# Side-chain preferences of a minibinder against eIF5A

The binder covers a patch of eukaryotic translation initiation factor 5A (eIF5A) made of strands, neighbouring loops and part of a helix. Methionine, leucine and phenylalanine side chains lie there alongside acidic residues, facing the second and third helices of the 77-residue minibinder.

Target sequence: MADEIHDDENFQTGDSGASSTFPKQCSALRKNEHALLKGRPCKIVEMSTSKTGKHGHAKVHLVGIDIFTGKKYEDVCPSTHNMDVPFVKRKDFQLMAINDDGYVALLDMDSFEEKSDLKLPDGELGQQIKDVFEKDESGILITVVSAMGEEAIMAYKNMPKD

Starting binder: SYLRELVEIAERGVARFAQYVDRGEKDFARRAKRYVLLLFRDIYREIERIGEGVEEYRARLRAIRRRLKELTERLNQ

All structures and binding outcomes described here are computed predictions, not measurements. Each variant makes one swap in the working design, the best binder up to that point, and is compared with it.

## 1. Arginine 41 to phenylalanine

Arg41, in the binder's second helix, rests against target Phe133 and forms a salt bridge with Asp136. With phenylalanine, the design is a far poorer predicted binder. The model cannot place it reliably, which suggests that an uncharged ring is no substitute for the ionic pair.

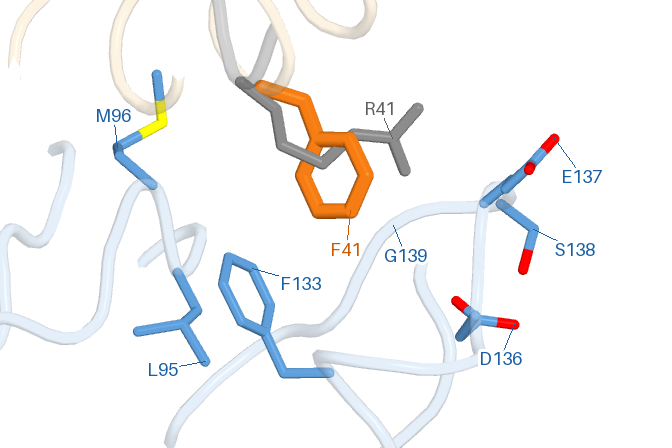
Arginine 41 to phenylalanine, with the old side chain gray, the new one orange, and target residues, including Phe133 and Asp136, blue. Only one of the repeated predictions is pictured each time, with dashes for its possible hydrogen bonds; some don't hold up in repeat predictions, and the text doesn't count them.

## 2. Lysine 69 to valine

In the third helix, binder Lys69 touches target Ser111. The swap to valine is predicted to be harmful. Valine reaches both Ser111 and Phe112, while binder Thr72 leaves Phe112 and Leu37 gains target Met159. A short, branched side chain may suit this helical position beside a polar loop less well.

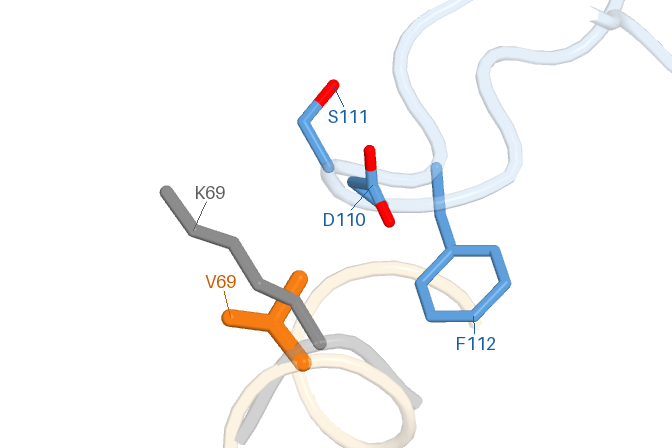
Lysine 69 to valine, beside target Asp110, Ser111 and Phe112.

## 3. Arginine 34 to tryptophan

Binder Arg34, in the second helix, hydrogen-bonds to the target backbone at Ser138 and Pro160 and lies against Lys161. Tryptophan is predicted to be harmless but brings no gain. Its ring contacts Ser138 and Lys161, and this packing may offset the lost hydrogen bonds.

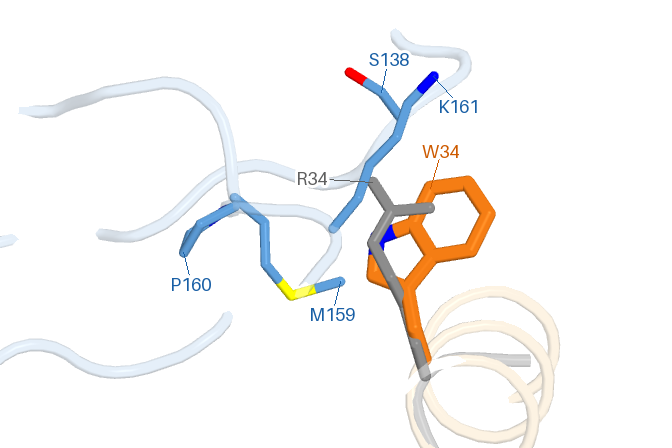
Arginine 34 to tryptophan, near target Ser138, Pro160 and Lys161.

## 4. Leucine 68 to tyrosine

Leu68, in the binder's third helix, sits against target Phe112. By the model, the tyrosine variant is much less likely to bind. No dependable arrangement of the complex emerges, possibly because the larger ring finds too little room beside Phe112.

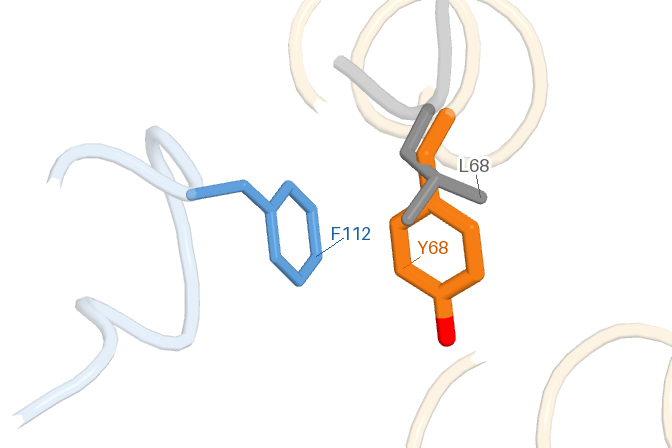
Leucine 68 to tyrosine, next to target Phe112.

## 5. Arginine 34 to methionine

Methionine replaces the binder arginine that engages target Ser138, Pro160 and Lys161. The result is expected to be a weaker binder. Met34 touches only target Met159. Since tryptophan retains Ser138 and Lys161 without penalty, contact with those loops may matter more than charge.

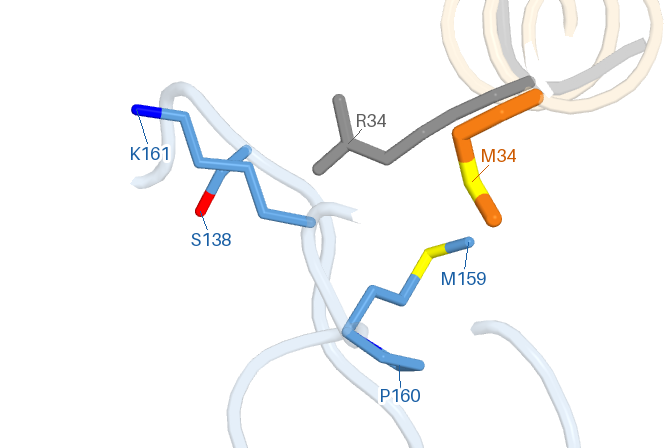
Arginine 34 to methionine, with target Ser138, Met159, Pro160 and Lys161.

## 6. Leucine 37 to valine

Binder Leu37, in the second helix, contacts target Met109 and Phe112 and makes a backbone hydrogen bond to Gln94. Valine leaves predicted binding about the same. It keeps Gln94 and Met109 but loses Phe112, and binder Lys33 and Leu38 lose target Phe112 and Ser138, respectively. Leucine's extra reach appears dispensable.

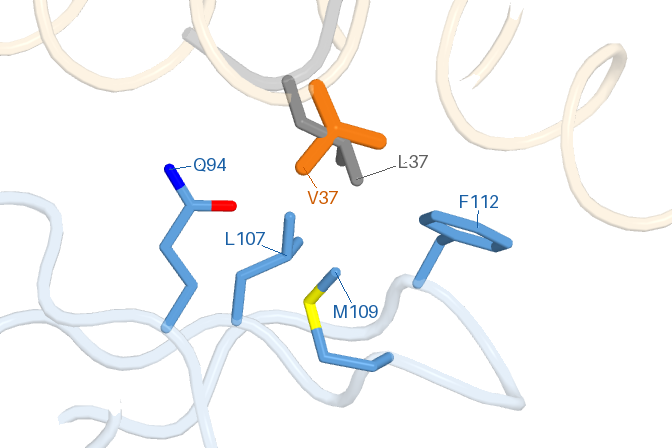
Leucine 37 to valine, among target Gln94, Leu107, Met109 and Phe112.

## 7. Arginine 65 to methionine

From the third helix, binder Arg65 leans on target Phe112 and hydrogen-bonds to its backbone. Methionine gives a poorer predicted binder. It preserves the packing but cannot donate the hydrogen bond, a likely cause of the decline, even though binder Lys33 gains a bond to the backbone of target Met109.

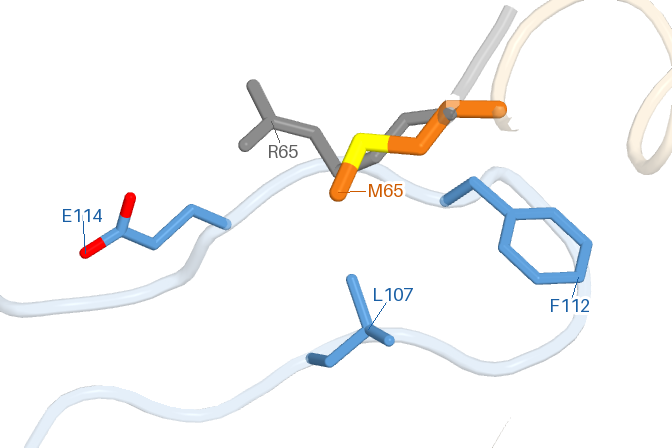
Arginine 65 to methionine, near target Leu107, Phe112 and Glu114.

## 8. Arginine 41 to histidine

Histidine takes the place of the binder arginine that meets target Phe133 and Asp136. The swap is predicted to be very harmful. His41 still touches Phe133 but loses the salt bridge, and a new one between binder Arg65 and target Glu114 does not compensate. Both swaps at position 41 point to a need for a long, positive side chain.

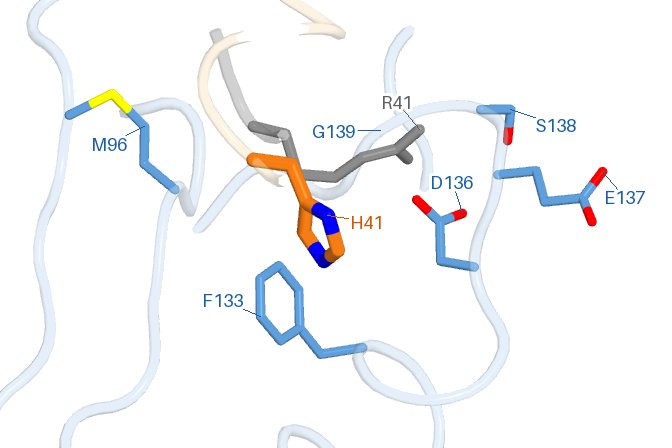
Arginine 41 to histidine, beside target Met96, Phe133 and Asp136.

## 9. Lysine 69 to asparagine

Binder Lys69, which lies against target Ser111, becomes asparagine. This variant is expected to be a much weaker binder, and its placement is uncertain. Asparagine and valine both remove length and positive charge, which may matter near target Asp110, although the lysine shows no salt bridge there.

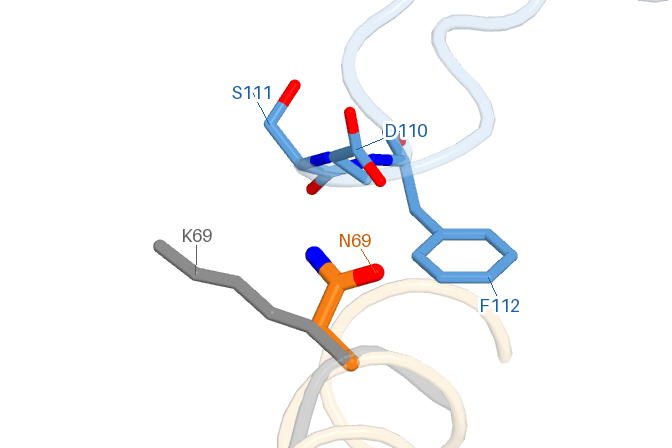
Lysine 69 to asparagine, overlaid on the earlier design's pose, with target Asp110, Ser111 and Phe112.

## 10. Leucine 61 to tyrosine

Leu61, in the binder's third helix, has no consistent contact with the target. Tyrosine makes a better predicted binder, which becomes the working design. The ring only grazes target Met96 and Glu114, but binder Arg65 gains packing and a salt bridge with Glu114, and Arg41 reaches Met96. Binder Phe40 leaves Met96, while Arg65 and Thr72 lose packing against Phe112. The benefit may therefore come indirectly, through these shifts.

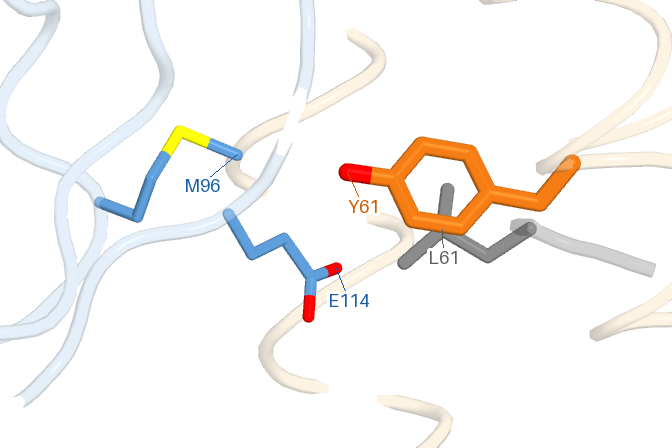
Leucine 61 to tyrosine, near target Met96 and Glu114.

## 11. Phenylalanine 40 to leucine

Binder Phe40, in the second helix, now rests on target Leu107. The swap to leucine is predicted to be helpful and is carried forward. Leu40 just brushes target Met96 and Leu107, while binder Tyr61 gains a hydrogen bond to Glu114 and Arg45 meets Met96. Less bulk may let the surrounding residues settle more favorably.

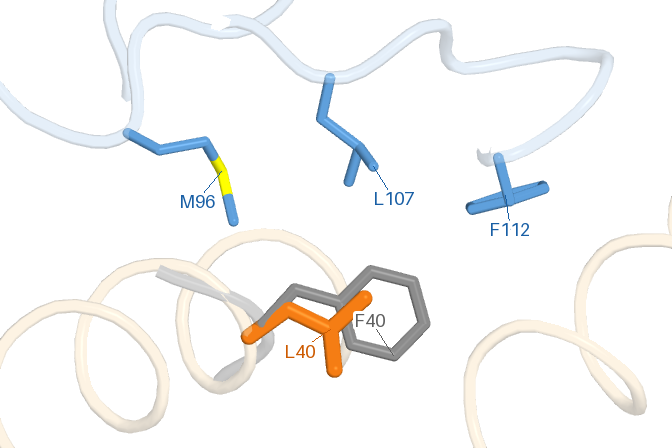
Phenylalanine 40 to leucine, facing target Met96, Leu107 and Phe112.

## 12. Valine 54 to threonine

Val54 lies in a binder loop away from the target. With threonine, the design is about as likely to bind, by the model. The new residue also stays clear of the interface, probably explaining the tolerance, though binder Arg45 loses target Met96.

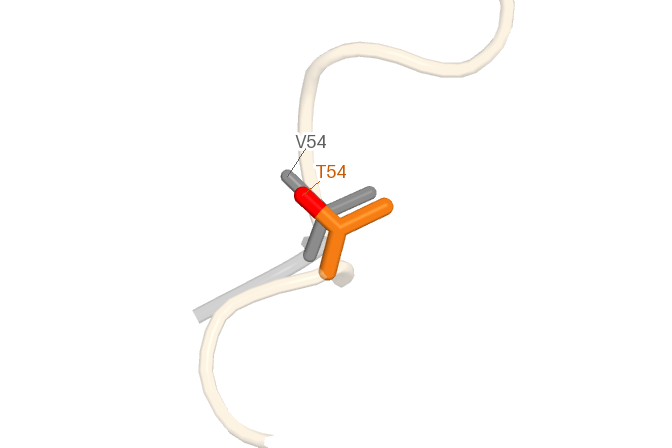
Valine 54 to threonine, with no target residue near enough to draw.

## 13. Lysine 33 to glutamate

In the working design's second helix, Lys33 hydrogen-bonds to the backbone of target Met109 and contacts Phe112. Reversing its charge yields a poorer predicted binder. Glu33 loses the bond and scarcely reaches Phe112, while binder Arg34 and Arg45 lose target Lys161 and Met96, respectively. A carboxylate cannot donate that bond and may be repelled by this acidic region.

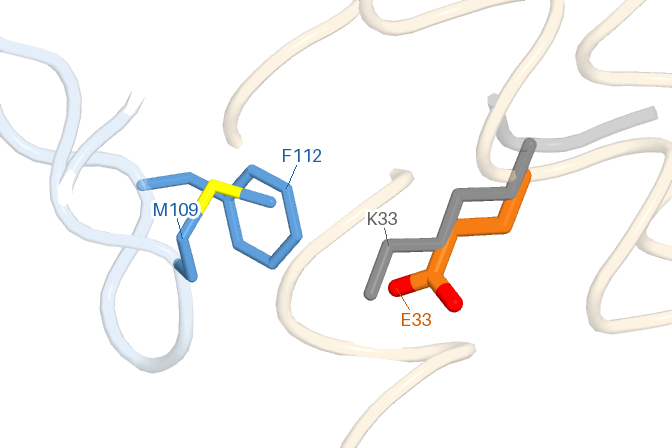
Lysine 33 to glutamate, beside target Met109 and Phe112.

## 14. Arginine 45 to lysine

Binder Arg45, in the second helix, touches target Met96 and Phe133. Lysine is predicted to be harmless, without being an improvement. It keeps only Phe133, so either long, basic side chain seems adequate.

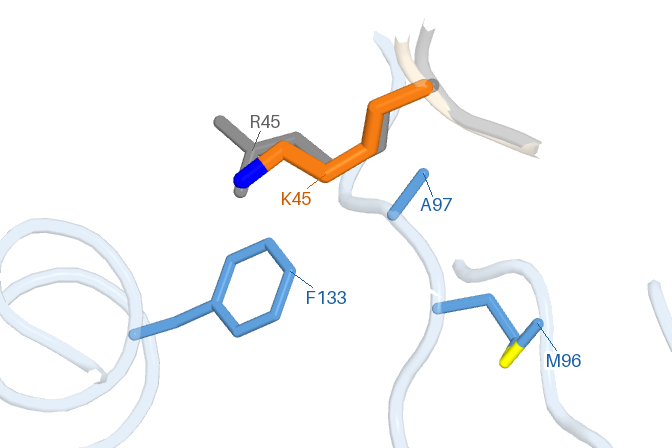
Arginine 45 to lysine, with target Met96, Ala97 and Phe133.

## 15. Leucine 37 to glutamate

Binder Leu37 now contacts target Met109, Phe112 and Met159, alongside its backbone bond to Gln94. Glutamate gives a comparable predicted binder. However, the binder docks differently, and Glu37 has no lasting target contact. The result therefore does not show that the original hydrophobic site accepts a charge, and leucine stays.

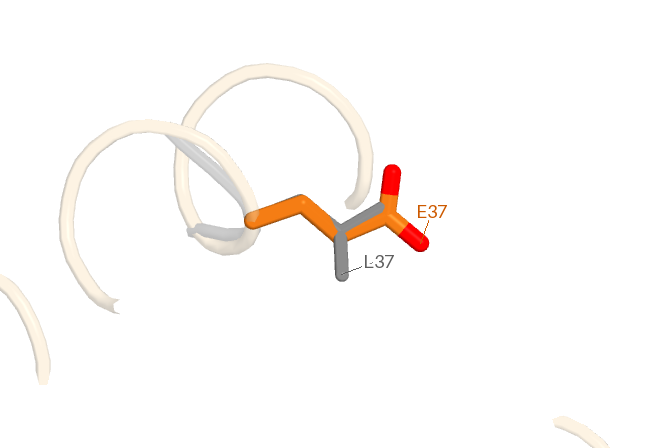
Leucine 37 to glutamate, with the old binder overlaid on the new pose and no target residue near enough to draw.

## 16. Leucine 68 to alanine

Binder Leu68, still against target Phe112, becomes alanine. The model finds this variant more likely to bind, and it becomes the working design. Ala68 retains Phe112, which binder Leu40 now also reaches. Together with the tyrosine result, this suggests that a small residue leaves the target's ring room to fit between the helices.

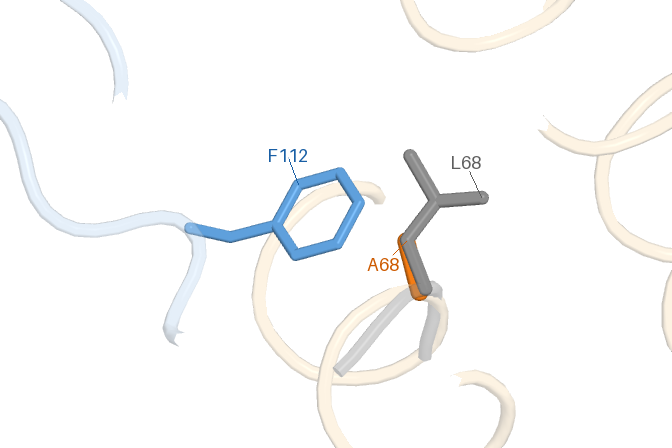
Leucine 68 to alanine, next to target Phe112.

## 17. Leucine 40 to valine

Valine replaces binder Leu40, which now touches target Phe112. Expected binding hardly changes, and leucine is retained. Val40 contacts target Met96 and Leu107 instead. Among other shifts, binder Lys33 gains a salt bridge to target Asp110 while Arg65 loses its bridge to Glu114, so gains and losses may cancel.

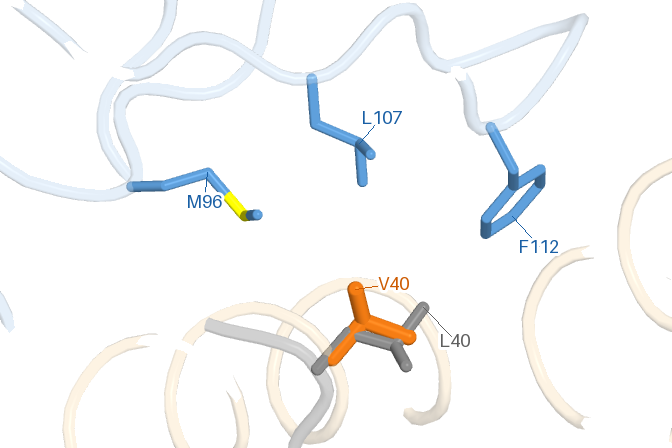
Leucine 40 to valine, facing target Met96, Leu107 and Phe112.

## 18. Tyrosine 35 to alanine

Tyr35 belongs to the binder's second helix but makes no regular contact with the target. Alanine is predicted to be harmless and offers no advantage. It makes no contact either, so the ring probably contributes little to the interface.

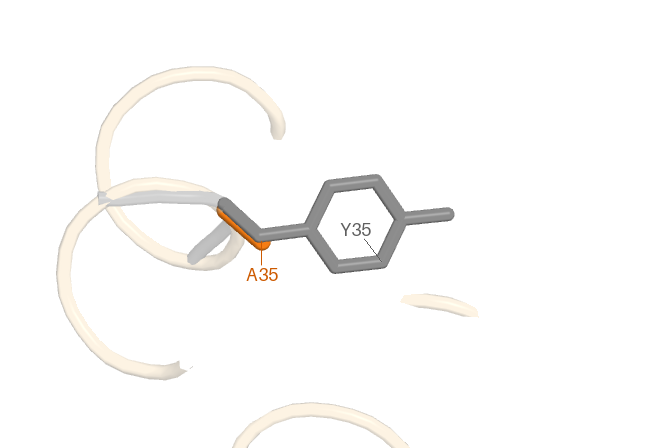
Tyrosine 35 to alanine, with no target residue close enough to show.

## The final design and what the target favors

The best design combines leucine 61 to tyrosine, phenylalanine 40 to leucine and leucine 68 to alanine. It is a far better predicted binder than the start, with a confidently modelled interface.

Final binder: SYLRELVEIAERGVARFAQYVDRGEKDFARRAKRYVLLLLRDIYREIERIGEGVEEYRARYRAIRRRAKELTERLNQ

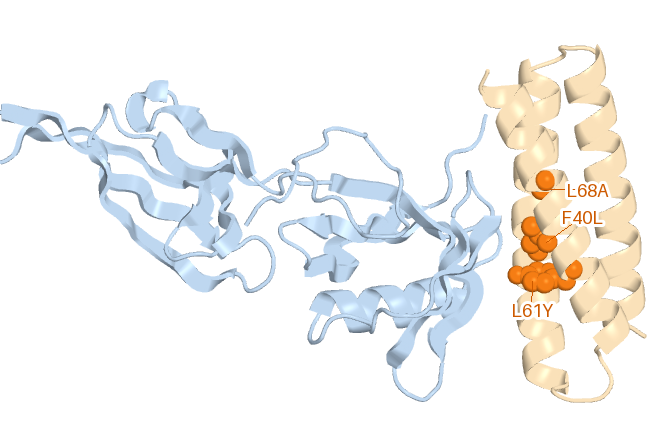
The final complex, with the target pale blue, the binder pale orange and the side chains that differ from the start as orange spheres.

The predictions favor long, basic binder residues around the target's loops. The largest penalties for losing them arise at Arg41, paired with target Asp136, and Lys69, beside Ser111. Binder Arg65 and Lys33 supply hydrogen bonds to the target backbone at Phe112 and Met109, and position 34 accepts arginine or tryptophan, both of which reach target Ser138 and Lys161. Binder Tyr44 covers the strands around target Met96, but no variant tests its importance.

Near target Phe112, the predictions favor modest hydrophobic side chains: alanine at binder position 68 and leucine or valine at 40. Tyrosine at 61 offers a hydrogen bond to target Glu114. Positions 35, 37, 45 and 54 tolerate the swaps tried, although glutamate at 37 changes the pose. The choices to avoid, by the model, are a bulky ring at 68, an acid at 33, methionine at 34 or 65, and shorter or uncharged replacements at 41 and 69.